# Reshaping a nanobody against a colicin D domain

Our target, from a colicin D domain-containing protein of the Pseudomonas syringae group: MFSVSLGLCKGSSGGAKGNSIAEELTNITQKQLDKKFKHASDFGVVTTKKNPQTLAQYESAIKTHMASTSTAQQGTYGFVKDSKVFFNSNTNNAVVLDASGNFVTGFKLSPGTQQFDNFIKNGVLR

Our starting nanobody: QVQLVESGGALVQPGGSLRLSCAASGFTIRNSIMRWYRQAPGKEREWVAGMVVRSGYTSYEDSVKGRFTISRDDARNTVYLQMNSLKPEDTAVYYCNVLLLISYWGQGTQVTVSS

Predicted complex (target, then binder):
């Protein structure tokens, strides 16, 4: 029961959190999930083992982040032109979409780091 | 419609204090990063302070650390800038800012520090 470990949704893949435009427009490929799985623990996926079950948990966690009422679009990602950063002020997690809505990456911003302070200052995540 | 309205700017003596307010409407500040900027005559607008409103995490420009404090009142949908130990170089128009889909700015409030 992978979605139970997230604490935000019911079921392994079908929990309803309501519809948000950001979640609806978020495209997540298996290739990109696999590539970025190293950040999955930031989103509450508490294992380092990468398999279809934990990848599904990571995808669900990203979608839960995008659907959260605490998540707002805040700035851009400095490495991707016309990117959109979706920052959750409760978790300090950020999810980055490209201009077409494709999932690029996601990770936690840590208080006291230059990266977080620069993001607060100018809205550019690098 | 997103709107930010600054108030509280005044003429004060060096060493004095002011509290600026930024009242927000059209969105809820709790889920955003709120910022203060200032612009002195003939200079570019510069960042002063920012807050992740929900957590209260703050960051400040070096020249104001220890003198300025950003705070918020969620019930009034308002952020504040408490400015202590004011110096003539703090003279500027102060702007409140939020970055949502686009950047939104208030009209500014004038702070003048002069003998």
């Amino acid at each position: 029961m992978f979605s139970v470990s997230l604490g935000l949704c019911k079921g392994s893949s079908g929990g309803a959190k309501g519809n948000s435009i950001a979640e609806e427009l978020t495209n997540i490929t298996q290739k990109q999930l696999d590539k970025k799985f190293k950040h999955a623990s930031d989103f509450g996926v508490v294992t380092t083992k990468k398999n279809p079950q934990t990848l599904a948990q990571y995808e669900s966690a990203i979608k839960t982040h995008m659907a959260s009422t605490s998540t707002a679009q805040q700035g851009t990602y400095g490495f991707v032109k016309d990117s959109k950063v979706f920052f959750n002020s409760n978790t300090n997690n950020a999810v980055v979409l490209d201009a077409s809505g494709n999932f690029v990456t996601g990770f936690k911003l840590s208080p006291g780091t230059q990266q977080f302070d620069n993001f607060i200052k100018n809205g550019v995540l690098r | 419609q997103v709107q930010l309205v600054e108030s509280g700017g005044a003429l004060v003596q060096p060493g004095g204090s002011l509290r600026l307010s930024c009242a927000a409407s059209g969105f809820t500040i709790r889920n955003s990063i709120m910022r203060w900027y200032r612009q002195a005559p003939g200079k570019e607008r510069e960042w002063v302070a920012g807050m992740v409103v929900r957590s209260g995490y703050t960051s400040y420009e070096d020249s104001v650390k220890g003198r300025f404090t950003i705070s918020r009142d969620d019930a009034r949908n308002t952020v504040y800038l408490q400015m202590n130990s004011l110096k003539p170089e703090d003279t500027a128009v102060y702007y409140c800012n939020v970055l949502l889909l686009i950047s939104y700015w208030g009209q500014g409030t004038q702070v003048t520090v002069s003998s």

We number each chain sequentially, without an antibody scheme. Nobody has measured binding here: all structures and outcomes are computed predictions.

Look first at the site. The nanobody's CDR1 and CDR3 meet a target strand, A72 to G75. CDR2 covers target F87, the S89 loop, and F116 and I120 on a helix, while the framework reaches K121 on that same helix. Each round makes substitutions in the parent sequence, the best nanobody so far.

## Round 1: S103P

We begin with S103P, at a CDR3 serine with no lasting target contact. If it is made, predicted binding is comparable. Proline also stays clear of the target, which probably explains the tie. We keep serine.

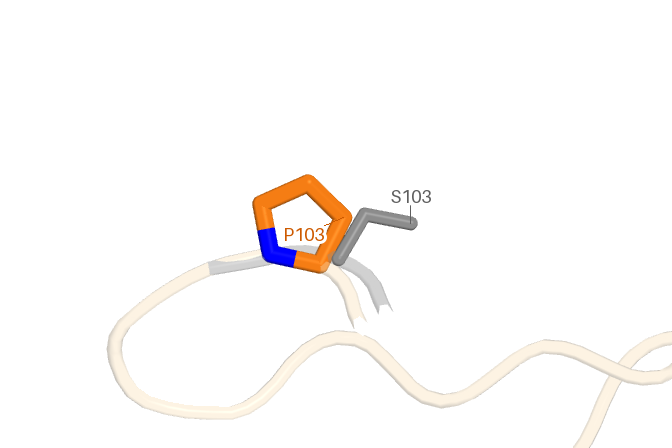
S103P, with the old side chain gray and the new one orange; target residues, blue in close-ups, are too distant to appear. The close-ups each come from a single predicted structure, whose polar contacts are dashed; the text counts only contacts that most of the models share.

## Round 2: V52D and L101Y

Next come V52D in CDR2 and L101Y in CDR3. The valine rests against target F87, S89, F116 and I120, the leucine against Q73. In their presence, modelled binding appears diminished.

Tyrosine still meets target Q73, but aspartate only grazes the valine's partners, and new hydrogen bonds elsewhere, to target Q74 and G75, do not compensate. A charge on a largely hydrophobic patch is the likely cost, though we cannot separate the substitutions. Both are dropped.

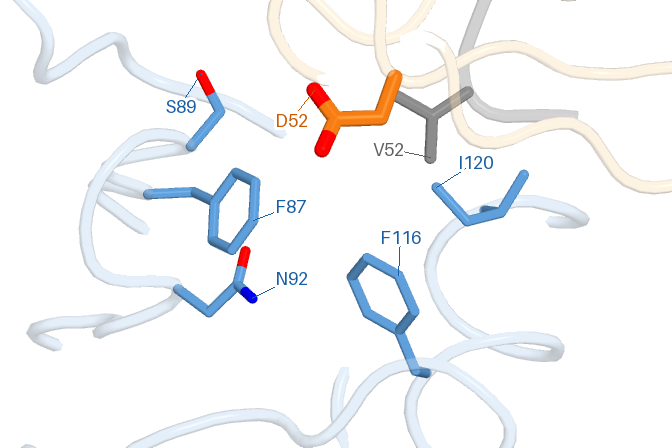
V52D beside target F87, S89, F116 and I120.

## Round 3: S32Y

In CDR1, S32Y replaces a serine that just brushes target Q74. This variant is predicted to be a stronger binder than the parent sequence.

The ring lies against target A72 and Q74, and neighbouring binder N31 gains a backbone hydrogen bond to Q74. Plausibly the larger side chain covers surface that serine cannot reach and steadies the loop. We carry S32Y forward.

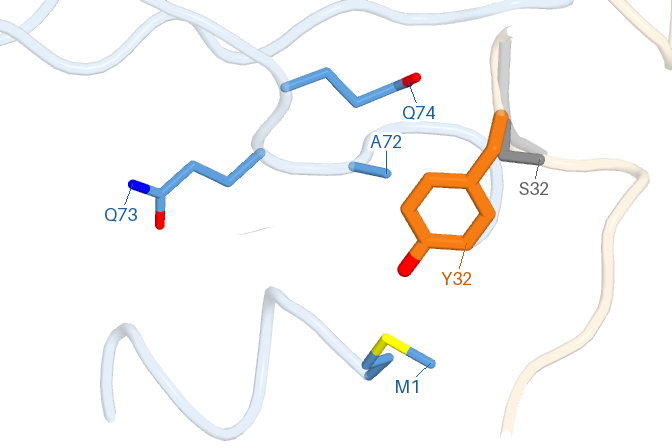
S32Y with target A72, Q73 and Q74.

## Round 4: R30S

Staying in CDR1, R30S removes an arginine that hardly reaches target S89. Against the parent sequence, the prediction is a tie. Serine's contact is equally faint, suggesting that the long, charged side chain contributes little. Arginine stays.

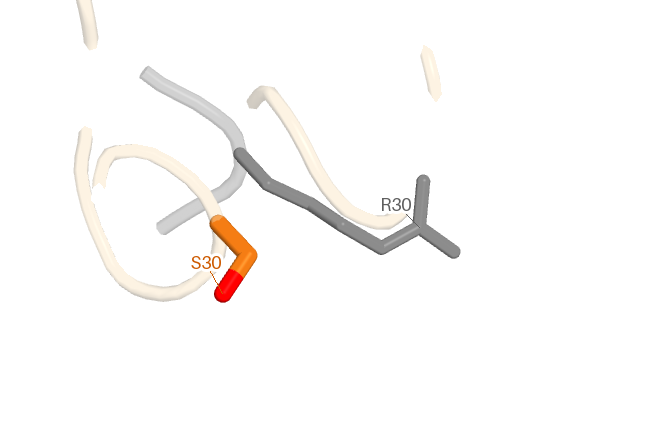
R30S, with no target residue near enough to draw.

## Round 5: L99H

Now L99H, in CDR3, where leucine sits against target G75. If we make it, binding is expected to be comparable.

Histidine touches target G75 and G123 and hydrogen-bonds to the N122 backbone, while its own backbone pairs with that of G75. Elsewhere, however, binder V52 loses target F87, and binder S59 loses D117 and I120. Gains and losses may cancel, and the parent sequence stands.

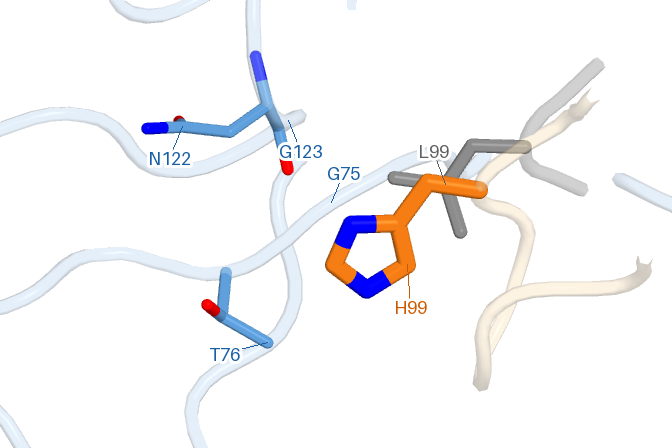
L99H among target G75, T76, N122 and G123.

## Round 6: L99I

L99I exchanges that same leucine, lying on target G75, for its isomer. With isoleucine present, predicted binding appears enhanced.

The new residue only skims target Q73 to G75, N122 and G123, while binder R35 gains contact with target I120. Branching nearer the backbone may steady CDR3, but the contacts offer no clear explanation. L99I joins the parent sequence.

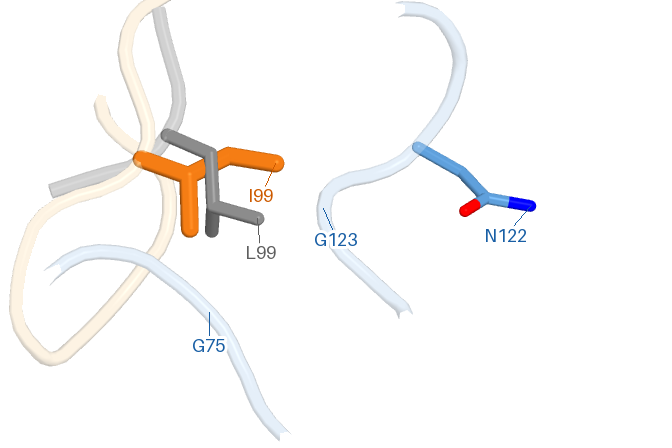
L99I beside target G75, N122 and G123.

## Round 7: G26Y

G26Y puts a ring on a CDR1 glycine that grazes target M1. The variant is modelled as an equally effective binder. Tyrosine finds no stable partner, so its bulk seems to go unused. We keep glycine.

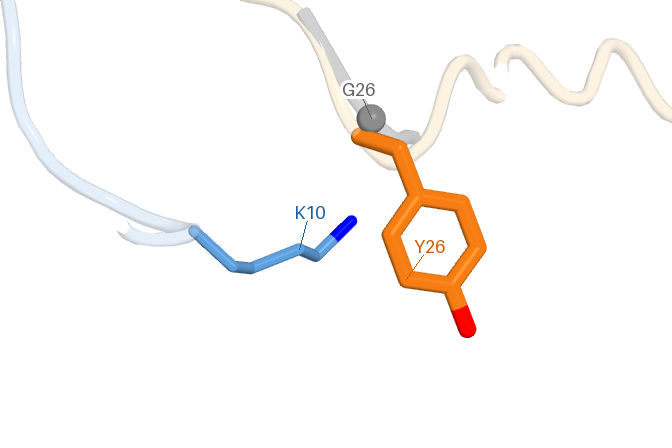
G26Y near target K10, with the old binder overlaid on the new pose.

## Round 8: G26L

G26L gives the same glycine, near target M1, an aliphatic side chain. Set against the parent sequence, computed binding comes out level. Leucine makes no lasting contact either, suggesting that this position lies outside the working interface. Glycine remains.

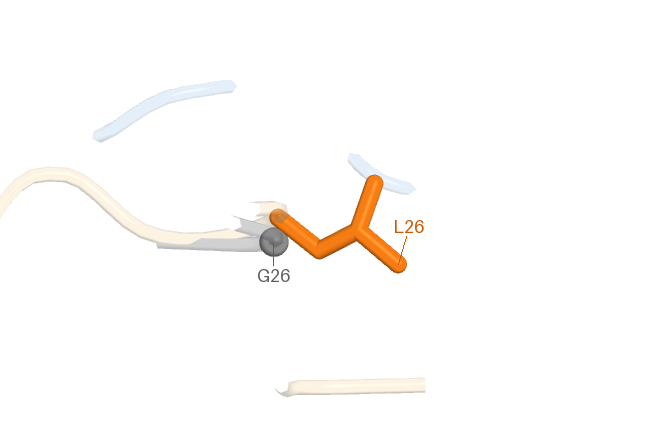
G26L, with the old binder overlaid on the new pose and no target residue in range.

## Round 9: S55I and Y57L

In CDR2 we have S55I with Y57L. The serine brushes target S89. The tyrosine lies against target P111, F116 and I120, and hydrogen-bonds to D117 and the G112 backbone. If both are made, predicted binding is poorer.

Isoleucine touches the target only lightly. Leucine retains target P111 and F116 but loses I120 and both hydrogen bonds, and binder V52 loses I120 too. The missing tyrosine is the likelier cause, although this round does not isolate it. Neither substitution is kept.

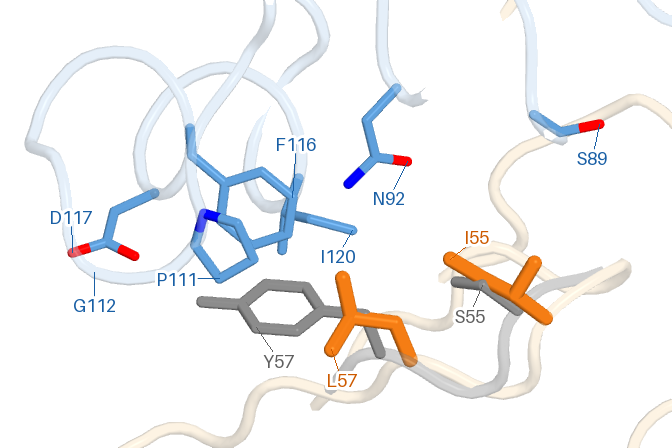
Y57L and S55I with target S89, P111, G112, F116, D117 and I120.

## Round 10: S59A

S59A trims a CDR2 serine that hydrogen-bonds to target D117 and touches I120. In its presence, modelled binding appears unaffected. Alanine preserves only the I120 contact, so the hydrogen bond looks dispensable, perhaps because water can replace it. Serine stays.

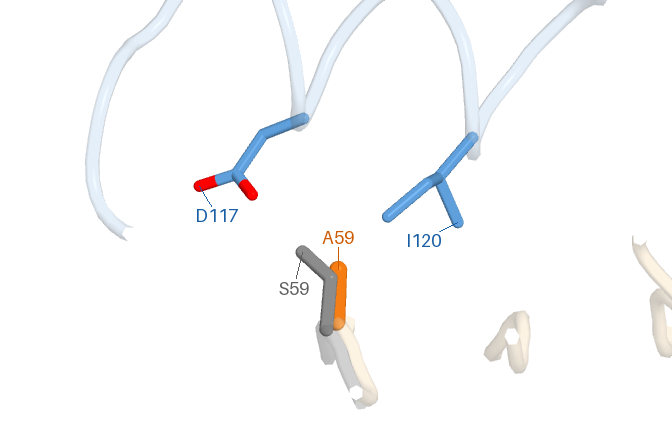
S59A beside target D117 and I120.

## Round 11: R54N

R54N shortens a CDR2 arginine that lies along target S89 and N90, hydrogen-bonding to S89. The variant is predicted to bind as well as the parent sequence. Asparagine hydrogen-bonds to both, so this polar loop seems to need no charged partner. We retain arginine.

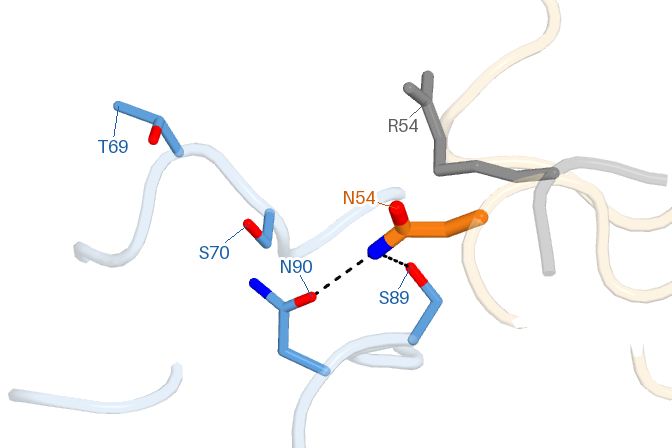
R54N with target T69, S70, S89 and N90.

## Round 12: Y57H

Y57H alone replaces the tyrosine spanning target P111, G112, F116, D117 and I120. Variant versus parent sequence: the predicted advantage goes to the parent.

Histidine holds target P111 and F116 and hydrogen-bonds to N92, but loses the other partners, and binder V52 again comes off I120. This echoes leucine: apparently neither replacement matches the reach of a large ring tipped with a hydroxyl. Tyrosine stays.

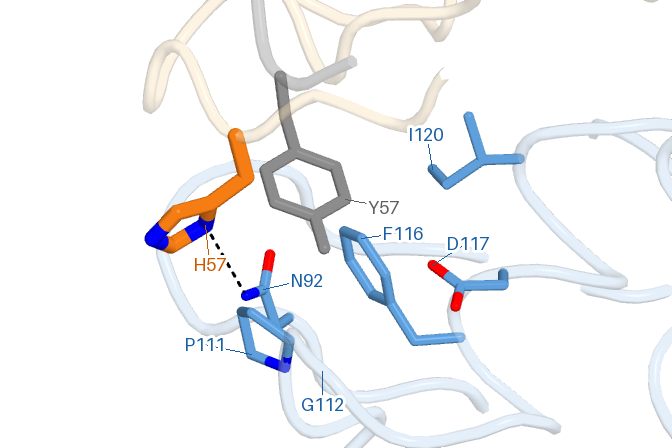
Y57H among target N92, P111, G112, F116, D117 and I120.

## Round 13: N31L and L100M

Here N31L in CDR1 accompanies L100M in CDR3. The asparagine hydrogen-bonds to the target's T69 backbone and, through its own backbone, to Q74. Binder L100 skims target Q73 to G75. If both are made, binding is expected to be better.

Binder L31 gives up the T69 bond, keeps the Q74 bond and settles against target S70. Binder M100 pairs backbone to backbone with target G75. A closer fit along the strand may help, but that pairing also appears in the ties of rounds 5 and 11, and we cannot credit either substitution alone. Both go forward.

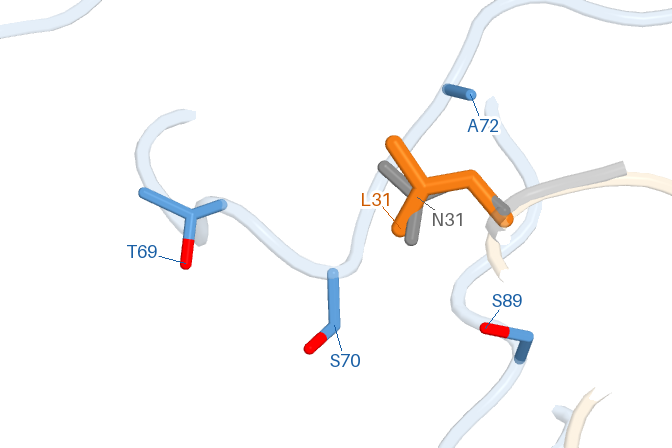
N31L with target T69, S70, A72 and S89.

## Round 14: S59K and M100S

Consider S59K with M100S. In this parent sequence, the CDR2 serine only grazes target D117 and I120, while the CDR3 methionine makes its backbone bond to G75. With both substitutions present, computed binding appears unchanged.

Lysine forms a salt bridge with target D117 and touches I120. Serine keeps the G75 bond, which evidently does not require methionine, and meets target L8, as do binder V2 and F27. These extra contacts bring no predicted gain, possibly because stripping water from charges has its own cost. We adopt neither.

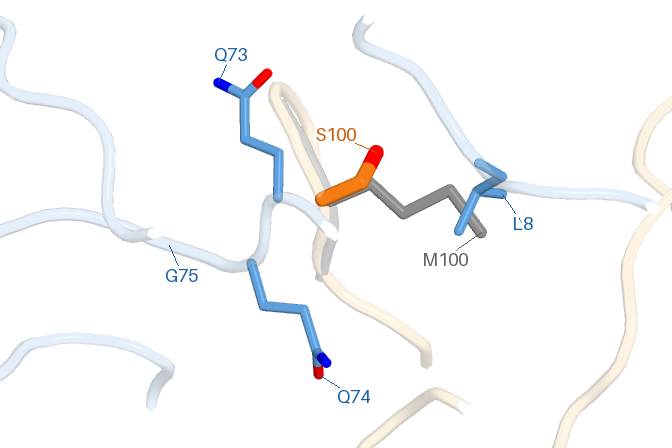
M100S with target L8, Q73, Q74 and G75, the old binder overlaid on the new pose.

## Round 15: Y32F

Y32F removes the hydroxyl from the CDR1 ring covering target A72 and Q74. The variant is an equally effective binder by prediction. Phenylalanine preserves both contacts and adds target G7, suggesting that the ring does the work here. We keep tyrosine.

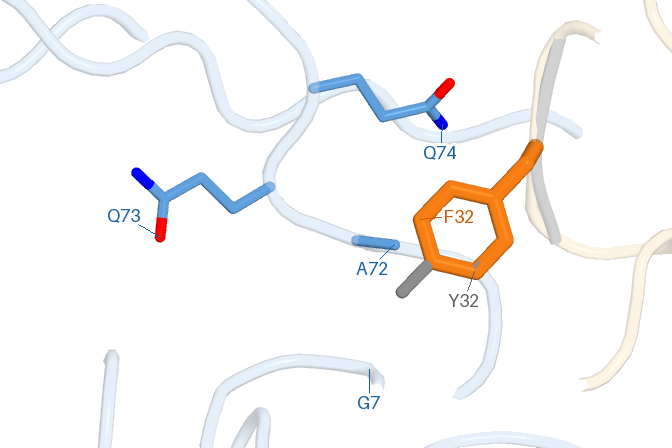
Y32F with target G7, A72, Q73 and Q74, the old binder overlaid on the new pose.

## What this target wants

Our best design carries N31L, S32Y, L99I and L100M: QVQLVESGGALVQPGGSLRLSCAASGFTIRLYIMRWYRQAPGKEREWVAGMVVRSGYTSYEDSVKGRFTISRDDARNTVYLQMNSLKPEDTAVYYCNVIMLISYWGQGTQVTVSS

It is predicted to bind far better than the starting nanobody, and its interface is modelled with confidence.

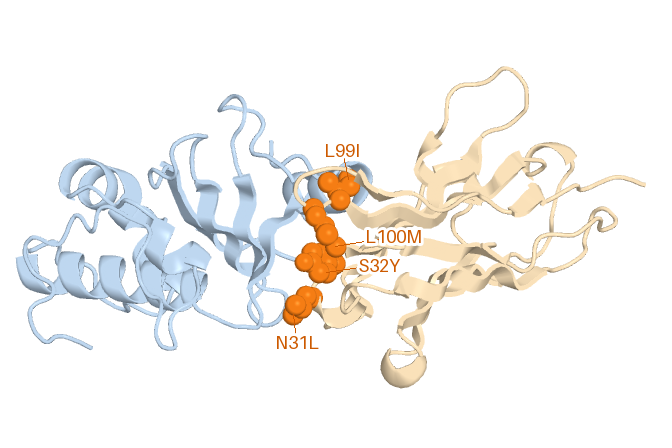
The final complex, target pale blue and binder pale orange, with the substituted side chains as orange spheres.

On the target's helix, the predictions favor hydrophobic cover for F116, F119 and I120 from binder I33, V52 and Y57, with the tyrosine also hydrogen-bonding to target G112 and D117. Binder R35 and Y37 bond to the helix backbone and W47 rests on target K121, though these three, like I33, go untested.

Along the target's strand, they favor an aromatic ring at binder position 32, isoleucine at 99, and leucine at 31 together with methionine at 100, alongside backbone hydrogen bonds to target Q74 and G75. At binder position 54, either arginine or asparagine serves as a polar partner.

The substitutions tried at binder positions 26, 30, 59 and 103 offer no predicted gain. Above all, the predictions argue against a smaller side chain at 57 and, less certainly, a negative charge at 52.